Designing a nanobody against a bacterial deaminase

How can one small protein grip a surface that is part helix and part loop, with charged side chains right beside nonpolar ones? That is the problem at this site on bacterial 2-iminobutanoate/2-iminopropanoate deaminase. Its prolines and alanines offer patches of carbon to cover, while its acids and amides need hydrogen-bond partners to replace any water they lose.

The target sequence: MSRPPAPYSSARRAGELLFVSGQLGYLPDGRLAEGLAAQARQALANLEEVLAAHGLSRDDVVKCQVFLSSIEDWSDFNAVYKEHFNRPYPARSALGVRLHPGVLVEIEAVALCRTP

The starting nanobody: QVQLVESGGGLVQAGGSLRLSCAASGRTSSILAVGWFRQAPGKEREFVAAITRATGRTYYADSVKGRFTISRDNAKNTVYLQMNSLKPEDTAVYYCAARDTYQGPWREGDDDVYWGQGTQVTVSS

Structure prediction before any mutation:
Amino acid sequence: MSRPPAPYSSARRAGELLFVSGQLGYLPDGRLAEGLAAQARQALANLEEVLAAHGLSRDDVVKCQVFLSSIEDWSDFNAVYKEHFNRPYPARSALGVRLHPGVLVEIEAVALCRTP
Amino acid sequence: QVQLVESGGGLVQAGGSLRLSCAASGRTSSILAVGWFRQAPGKEREFVAAITRATGRTYYADSVKGRFTISRDNAKNTVYLQMNSLKPEDTAVYYCAARDTYQGPWREGDDDVYWGQGTQVTVSS
């Protein structure tokens, strides 16, 4: 049985910017990765997949907004984040907020589109 | 809408091989990952393998690692599952599934996933 479309896009282009919806740490098999570091790695990999679908990569990301279920995870998140991005890093906000049960991190991004 | 059509199922002796195909049509540009699930009579649908469309990362259930290989041909919007060293316990209906978000689990019924109609694989001893 087909599903109704989600009420959001994985990404939307506006002018030269691509707005990417928040990415979570779900594995392609449908499980949520276990623990903050694994979820962060998976969320960043999922972000890379959406960017790649639009011909872009992590190097095109200019802004990230990071949502952590516990702000105490900030340093552990940063360790994963630093491994993912190259300098210069995207502009960033990181916030402690309530997320869906089991979700430890959500990452949304804005990327600069490359001219075809 | 995305439509998925499985093919390649059949009857095979234990130790044999089959190759399943999943052809996608419709709004395929939104697809982020394609996977295979299977369901034996009286059992819940279970994950088998998945591949991401743009970057090609692969994921396998422990029960099939080393025996099954998932691959993709993006030009044909087709994903393949090569099943080697088949066992009677691999007997099931195999479903192709596609997702266009990473914001929810792969579940049938209330799910964030498009499903095919299934293809029967029967492994005789």

All structures and binding effects here are computed predictions, with no experimental measurements behind them. Residues are numbered sequentially along each chain, without an antibody numbering scheme. Each round mutates the best design so far, called the parent, and is compared with it. CDR1, CDR2 and CDR3 are the nanobody's binding loops.

Round 1. What do L32N in CDR1 and Y59Q in CDR2 do together?

Result: Predicted binding is essentially unchanged, and the parent stays. The binder's L32 rests against target E49 and V50, whereas asparagine hydrogen-bonds to target S10. Glutamine at 59 keeps tyrosine's contact with target P28 and adds hydrogen bonds to D29. New polar bonds may only repay the cost of taking their partners out of water.

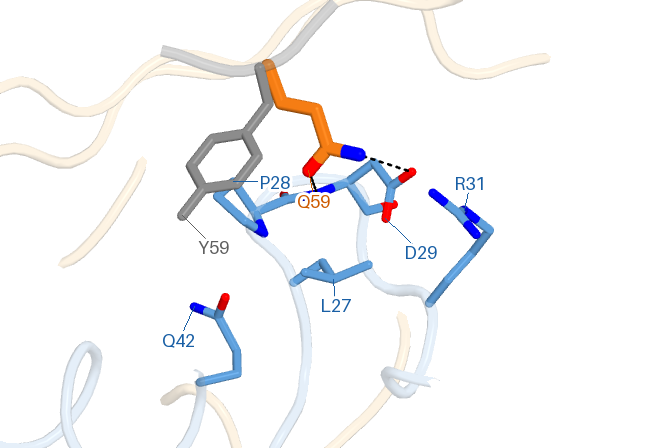
Y59Q near target P28 and D29, with the old side chain gray, the new one orange and target residues blue. Dashes in these pictures mark polar contacts in a single prediction; some don't hold up in repeat predictions, and the text doesn't count them.

Round 2. How does A54I in CDR2 fare?

Result: The variant is predicted to bind more weakly and is dropped. The binder's A54 touches target A52 while its backbone hydrogen-bonds to E49. Isoleucine branches close to the backbone and may fit this turn poorly, but there is no reliable model of the mutant complex to confirm that.

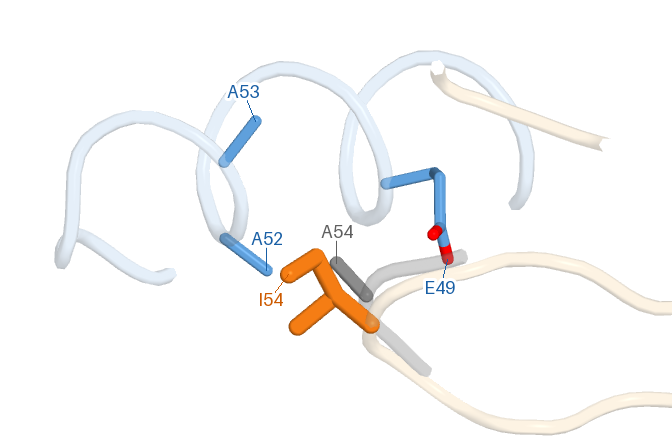
A54I beside target E49, A52 and A53.

Round 3. What about T55G, one position along?

Result: Predicted binding is reduced, so threonine stays. The binder's T55 hydrogen-bonds to target E49 through both backbone and side chain. Glycine removes the hydroxyl and makes a loop more flexible. Either could account for the loss, although the mutant's placement is uncertain.

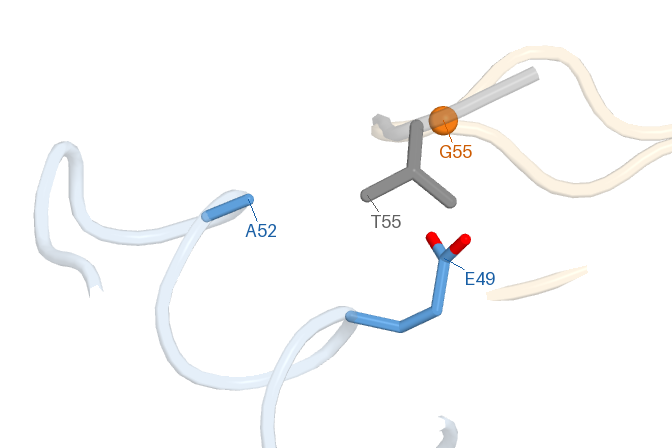
T55G with target E49 and A52.

Round 4. What is the effect of V113D in CDR3?

Result: This mutant is predicted to bind more weakly and is set aside. The binder's V113 only grazes target R3. An acid near an arginine might seem attractive, but no dependable structure emerges, and the parent's faint contact does not explain the loss.

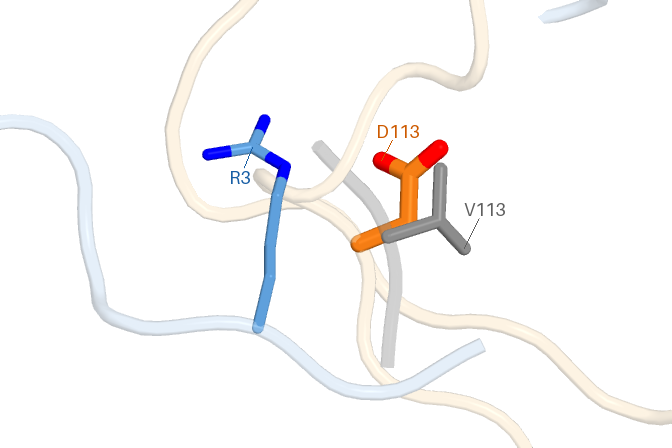
V113D near target R3.

Round 5. What happens with D100T and Y102P in CDR3?

Result: Predicted binding is about the same, and neither is kept. The binder's D100 loses its salt bridge to target R3, leaving threonine just brushing S10. Proline at 102 meets target V50, where tyrosine lay against N46 and E49. The nanobody shifts, and its Q103 trades target Y8 and S21 for Q23 and L24, possibly offsetting the losses.

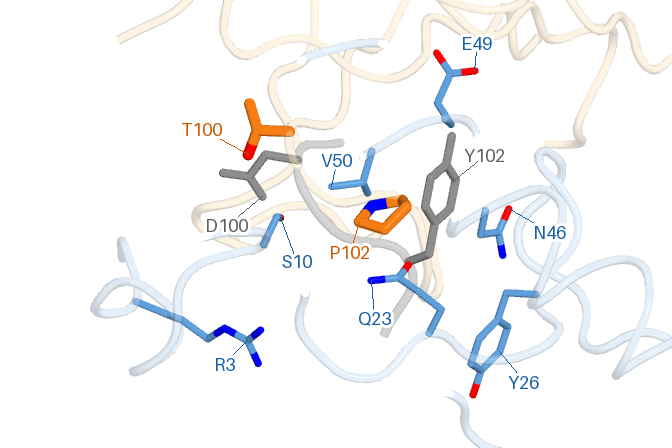
Y102P and D100T among target R3, S10, N46, E49 and V50.

Round 6. How do A54L in CDR2 and D112P in CDR3 perform?

Result: The pair leaves predicted binding unchanged, so the parent remains. Leucine preserves the backbone hydrogen bond to target E49 and touches A53 as well as A52, while proline gives up a marginal contact with target R3. The nanobody also repositions. Bulk alone therefore seems an unlikely explanation for the A54I result.

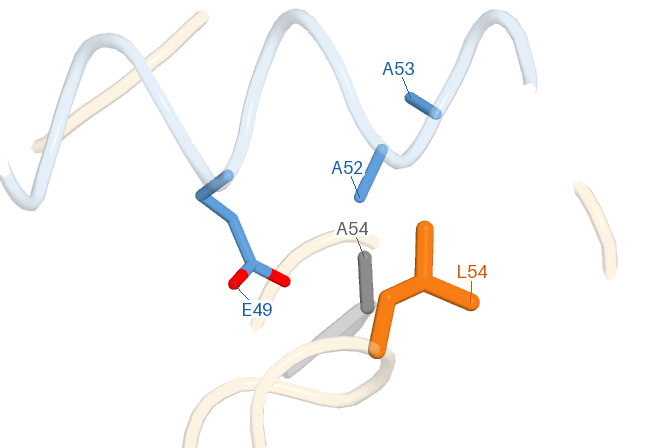
A54L beside target E49, A52 and A53.

Round 7. What follows from L32I in CDR1 and Y114W in CDR3?

Result: Predicted binding is reduced, and both are discarded. In the parent, L32 contacts target E49 and V50, and Y114 lies against target R3. The swaps look conservative, yet one moves a branch and the other enlarges a ring. Without a trustworthy mutant structure or separate tests, the cause stays open.

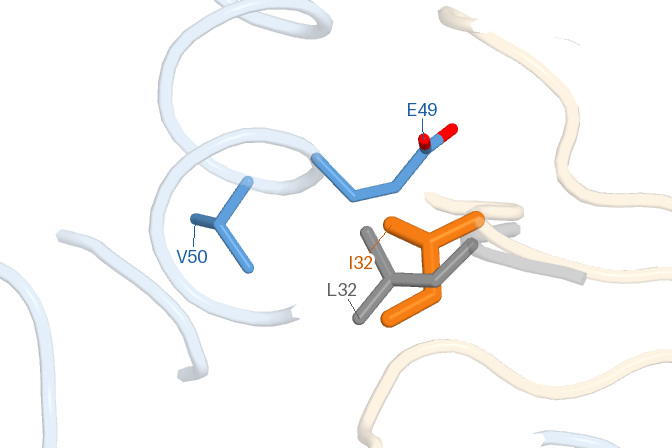
L32I with target E49 and V50.

Round 8. What if CDR3 carries D100S and Y114F?

Result: Predicted binding holds level, and the parent is retained. Serine cannot form the salt bridge to target R3 and only skims S10, while phenylalanine loses tyrosine's contact with R3. Giving up both interactions at little cost suggests that this arginine, near the target's chain end, is a minor anchor.

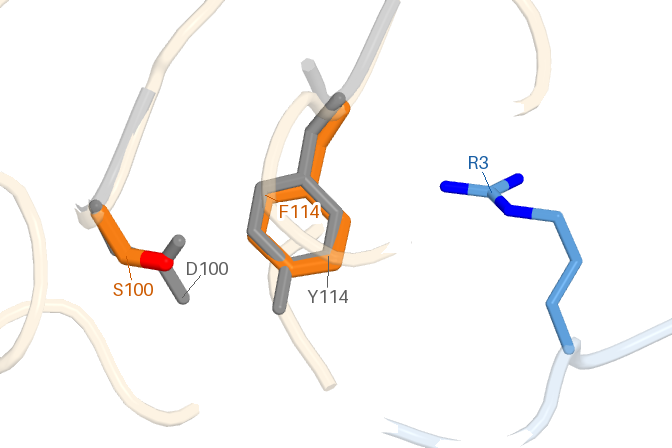
D100S and Y114F near target R3.

Round 9. What does T101L do in CDR3?

Result: There is no appreciable change in predicted binding, so it is not kept. The binder's T101 hardly reaches target Y8, whereas leucine settles against Y8 and S10. Meanwhile, binder W106 loses touch with target G30. More contact at one position need not improve the whole interface.

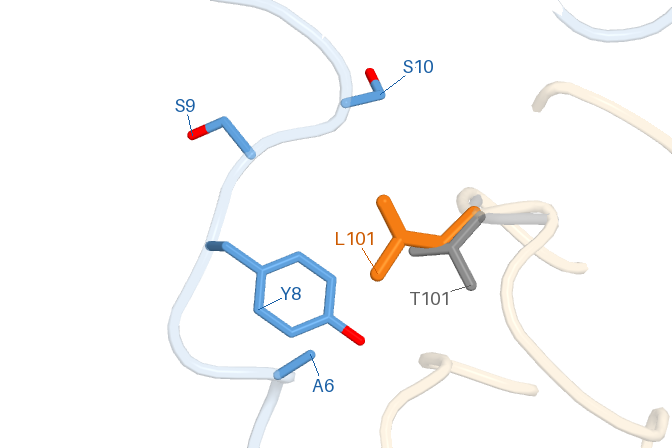
T101L with target A6, Y8, S9 and S10.

Round 10. How does A33I in CDR1 fare?

Result: The variant is predicted to bind more tightly and becomes the parent. Alanine makes no lasting contact, but isoleucine reaches the ring of target P28. Covering that nonpolar surface plausibly explains the gain, which comes even though binder R53 loses its backbone hydrogen bond to target E49.

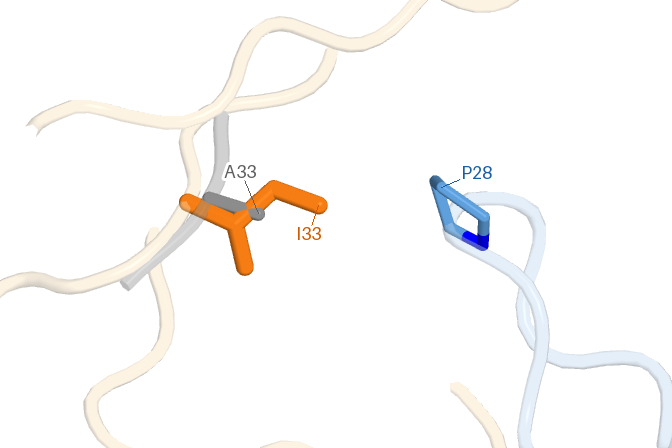
A33I beside target P28.

Round 11. What happens with T52S in CDR2 and Y102L in CDR3?

Result: Predicted binding is improved, and both are carried forward. Serine keeps the hydrogen bond to target E49 but loses threonine's close fit against it. Leucine, like tyrosine, contacts target N46 and E49. Elsewhere, binder Q103 lets go of target Y8 and S21, and binder P105 leaves target Y26. Leucine may suit the helix better, but the contacts neither explain the gain nor assign it to one mutation.

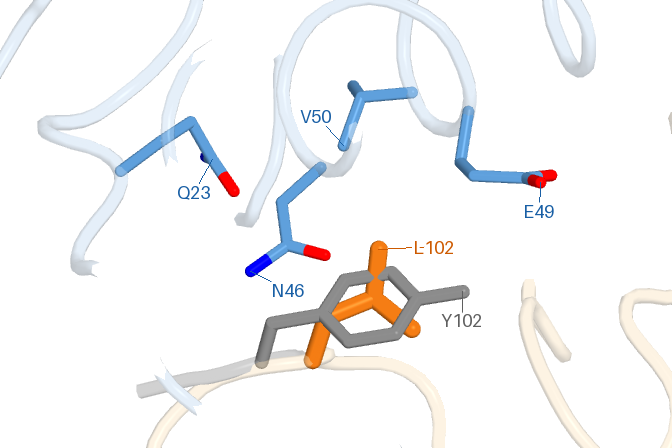
Y102L among target Q23, N46, E49 and V50.

Round 12. What is the effect of Q103L in CDR3?

Result: The mutant is predicted to bind more weakly, so glutamine stays. In this parent, Q103 hydrogen-bonds to target Q23 and the backbone of L24. Leucine still touches both and reaches target Y8, but its side chain cannot hydrogen-bond. The added nonpolar contact apparently fails to make up for that here.

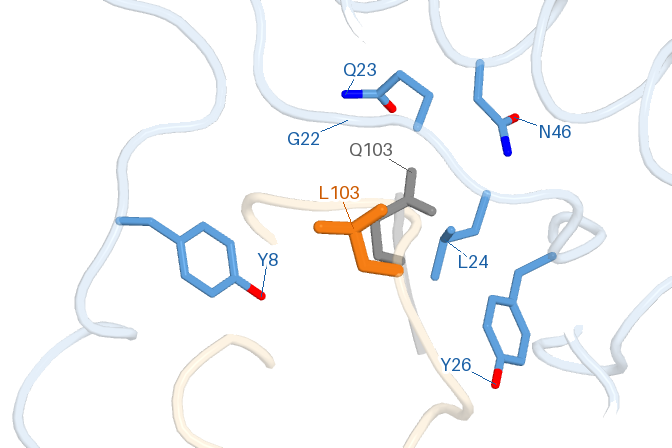
Q103L with target Y8, Q23 and L24.

Round 13. What do W106Q and D111E do in CDR3?

Result: Together they reduce predicted binding and are dropped. The binder's W106 hydrogen-bonds to the backbone of target P28 and lies against D29. In a shifted complex, glutamine contacts target H100 instead, and the acid at binder position 111 moves from target P5 to R3. Losing tryptophan's hold is a plausible cause, though the pair cannot establish it.

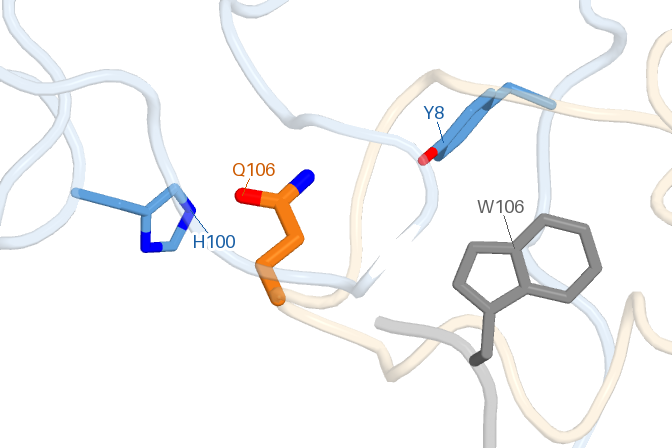
W106Q near target Y8 and H100, with the old binder laid onto the new pose.

Round 14. And W106T on its own?

Result: Predicted binding is reduced, and the parent stands. The much smaller threonine has no persistent contact with the target. The nanobody shifts, and its Q103 no longer sits against target L24. New contacts from CDR2 appear insufficient to replace tryptophan's interactions with target P28 and D29.

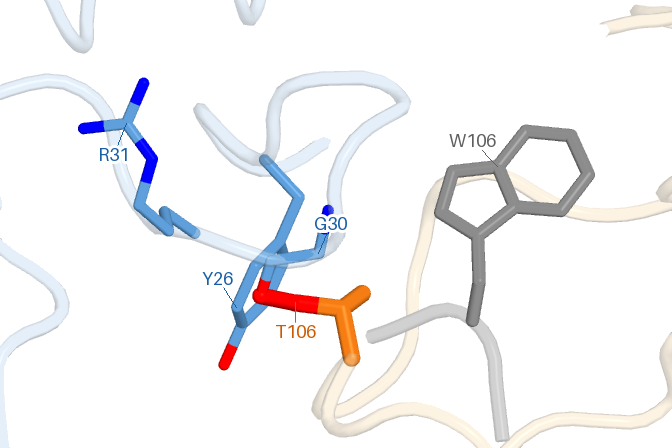
W106T near target Y26, G30 and R31, with the old binder superimposed on the new pose.

Round 15. How do D100T and R107K perform in CDR3?

Result: Predicted binding is unchanged, and neither is adopted. In this parent, D100 makes a backbone hydrogen bond to target S10, which threonine only brushes. Lysine at 107 removes a close approach between the binder's arginine and the similarly positive target R3. Relief of that repulsion may balance the lost contacts.

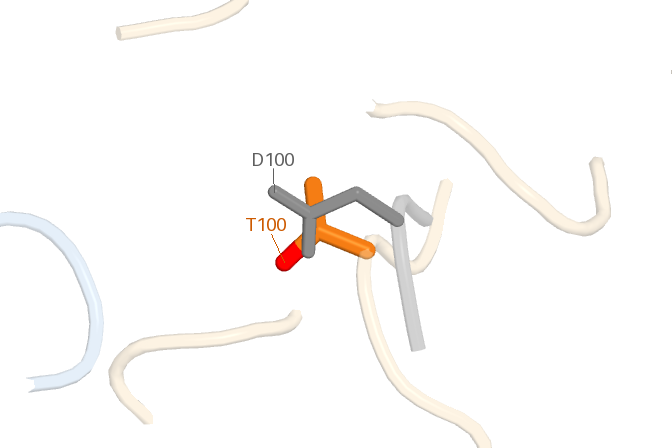
D100T, with no target residue close enough to be drawn.

Round 16. What if Q103L is paired with L32T in CDR1?

Result: The pair is predicted to bind about as well as the parent, which stays. Leucine again lacks glutamine's hydrogen bonds, touching target Y8 and L24, while binder position 32 remains peripheral. This time binder T101 hydrogen-bonds to target Q23. That replacement partner may explain why Q103L is tolerated here, though how L32T would bring it about is unclear.

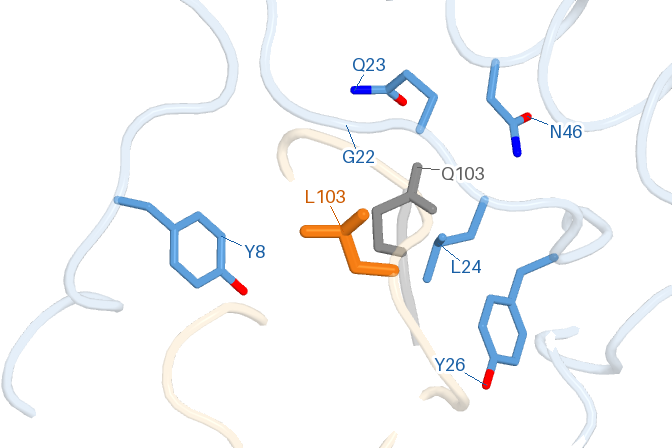
Q103L among target Y8, G22, Q23 and L24.

Round 17. What follows from S52T in CDR2 and D100T in CDR3?

Result: The variant is predicted to bind more tightly and becomes the parent. The restored T52 both hydrogen-bonds to target E49 and nestles against it, and the backbones of binder R53, A54 and T55 regain their bonds to that glutamate. T100 keeps the backbone hydrogen bond to target S10. Threonine at 52 may help shape the loop around E49, but neither mutation is tested alone.

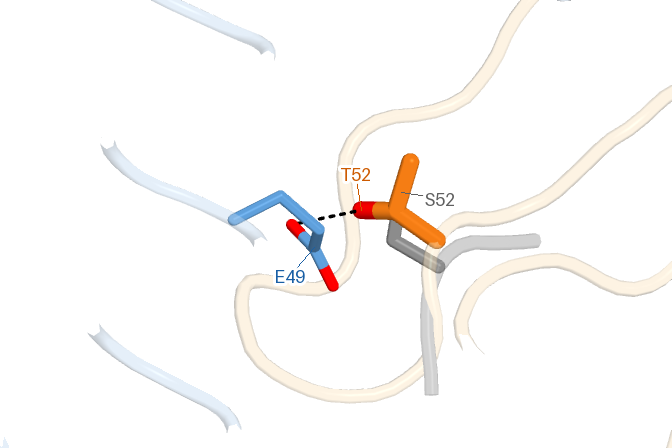
S52T beside target E49.

Round 18. What happens with G104E and W106N in CDR3?

Result: Predicted binding stays about the same, and the parent is kept. Asparagine loses tryptophan's contacts with target P28 and D29. However, glutamate lies against target Y26, which glycine scarcely reached, and binder Y59 gains a hydrogen bond to target Q42. These additions may compensate, suggesting that tryptophan is replaceable in some settings.

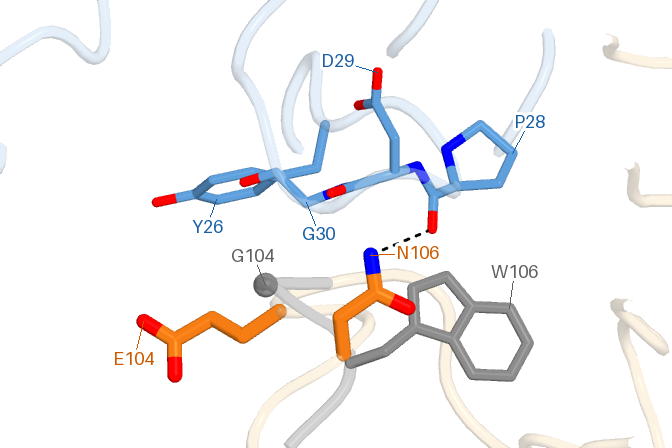
W106N and G104E with target Y26, P28, D29 and G30.

The best design overall comes from round 17 and is predicted to bind far more tightly than the start. It carries A33I, D100T and Y102L, with position 52 back at its original threonine.

Its sequence: QVQLVESGGGLVQAGGSLRLSCAASGRTSSILIVGWFRQAPGKEREFVAAITRATGRTYYADSVKGRFTISRDNAKNTVYLQMNSLKPEDTAVYYCAARTTLQGPWREGDDDVYWGQGTQVTVSS

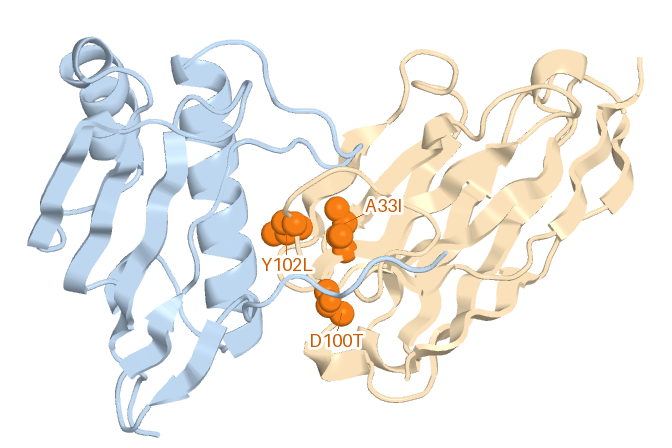
The whole final complex, with the target pale blue, the binder pale orange and side chains that differ from the start as orange spheres.

What does this target want from a binder? At the helix, the predictions favor a cradle of hydrogen-bond donors around target E49, built from the hydroxyls of binder T52 and T55 and the backbone of positions 53 to 55. Alanine suits binder position 54, with leucine tolerated in one combination. Leucine at 102 covers target N46 and E49 in the best design, though its own contribution is not isolated.

Along the target's loops, the predictions favor a nonpolar side chain at binder position 33 long enough to reach target P28, glutamine at 103 to hydrogen-bond with target Q23 and L24, and tryptophan at 106 against target P28 and D29. Binder position 100 meets target S10 through a backbone hydrogen bond and does not appear to need a charge.

The predictions argue against isoleucine at binder position 54, glycine at 55, aspartate at 113 and the pairing of L32I with Y114W. They also disfavor replacing the binder's Q103 or W106 unless other changes make up for the interactions lost.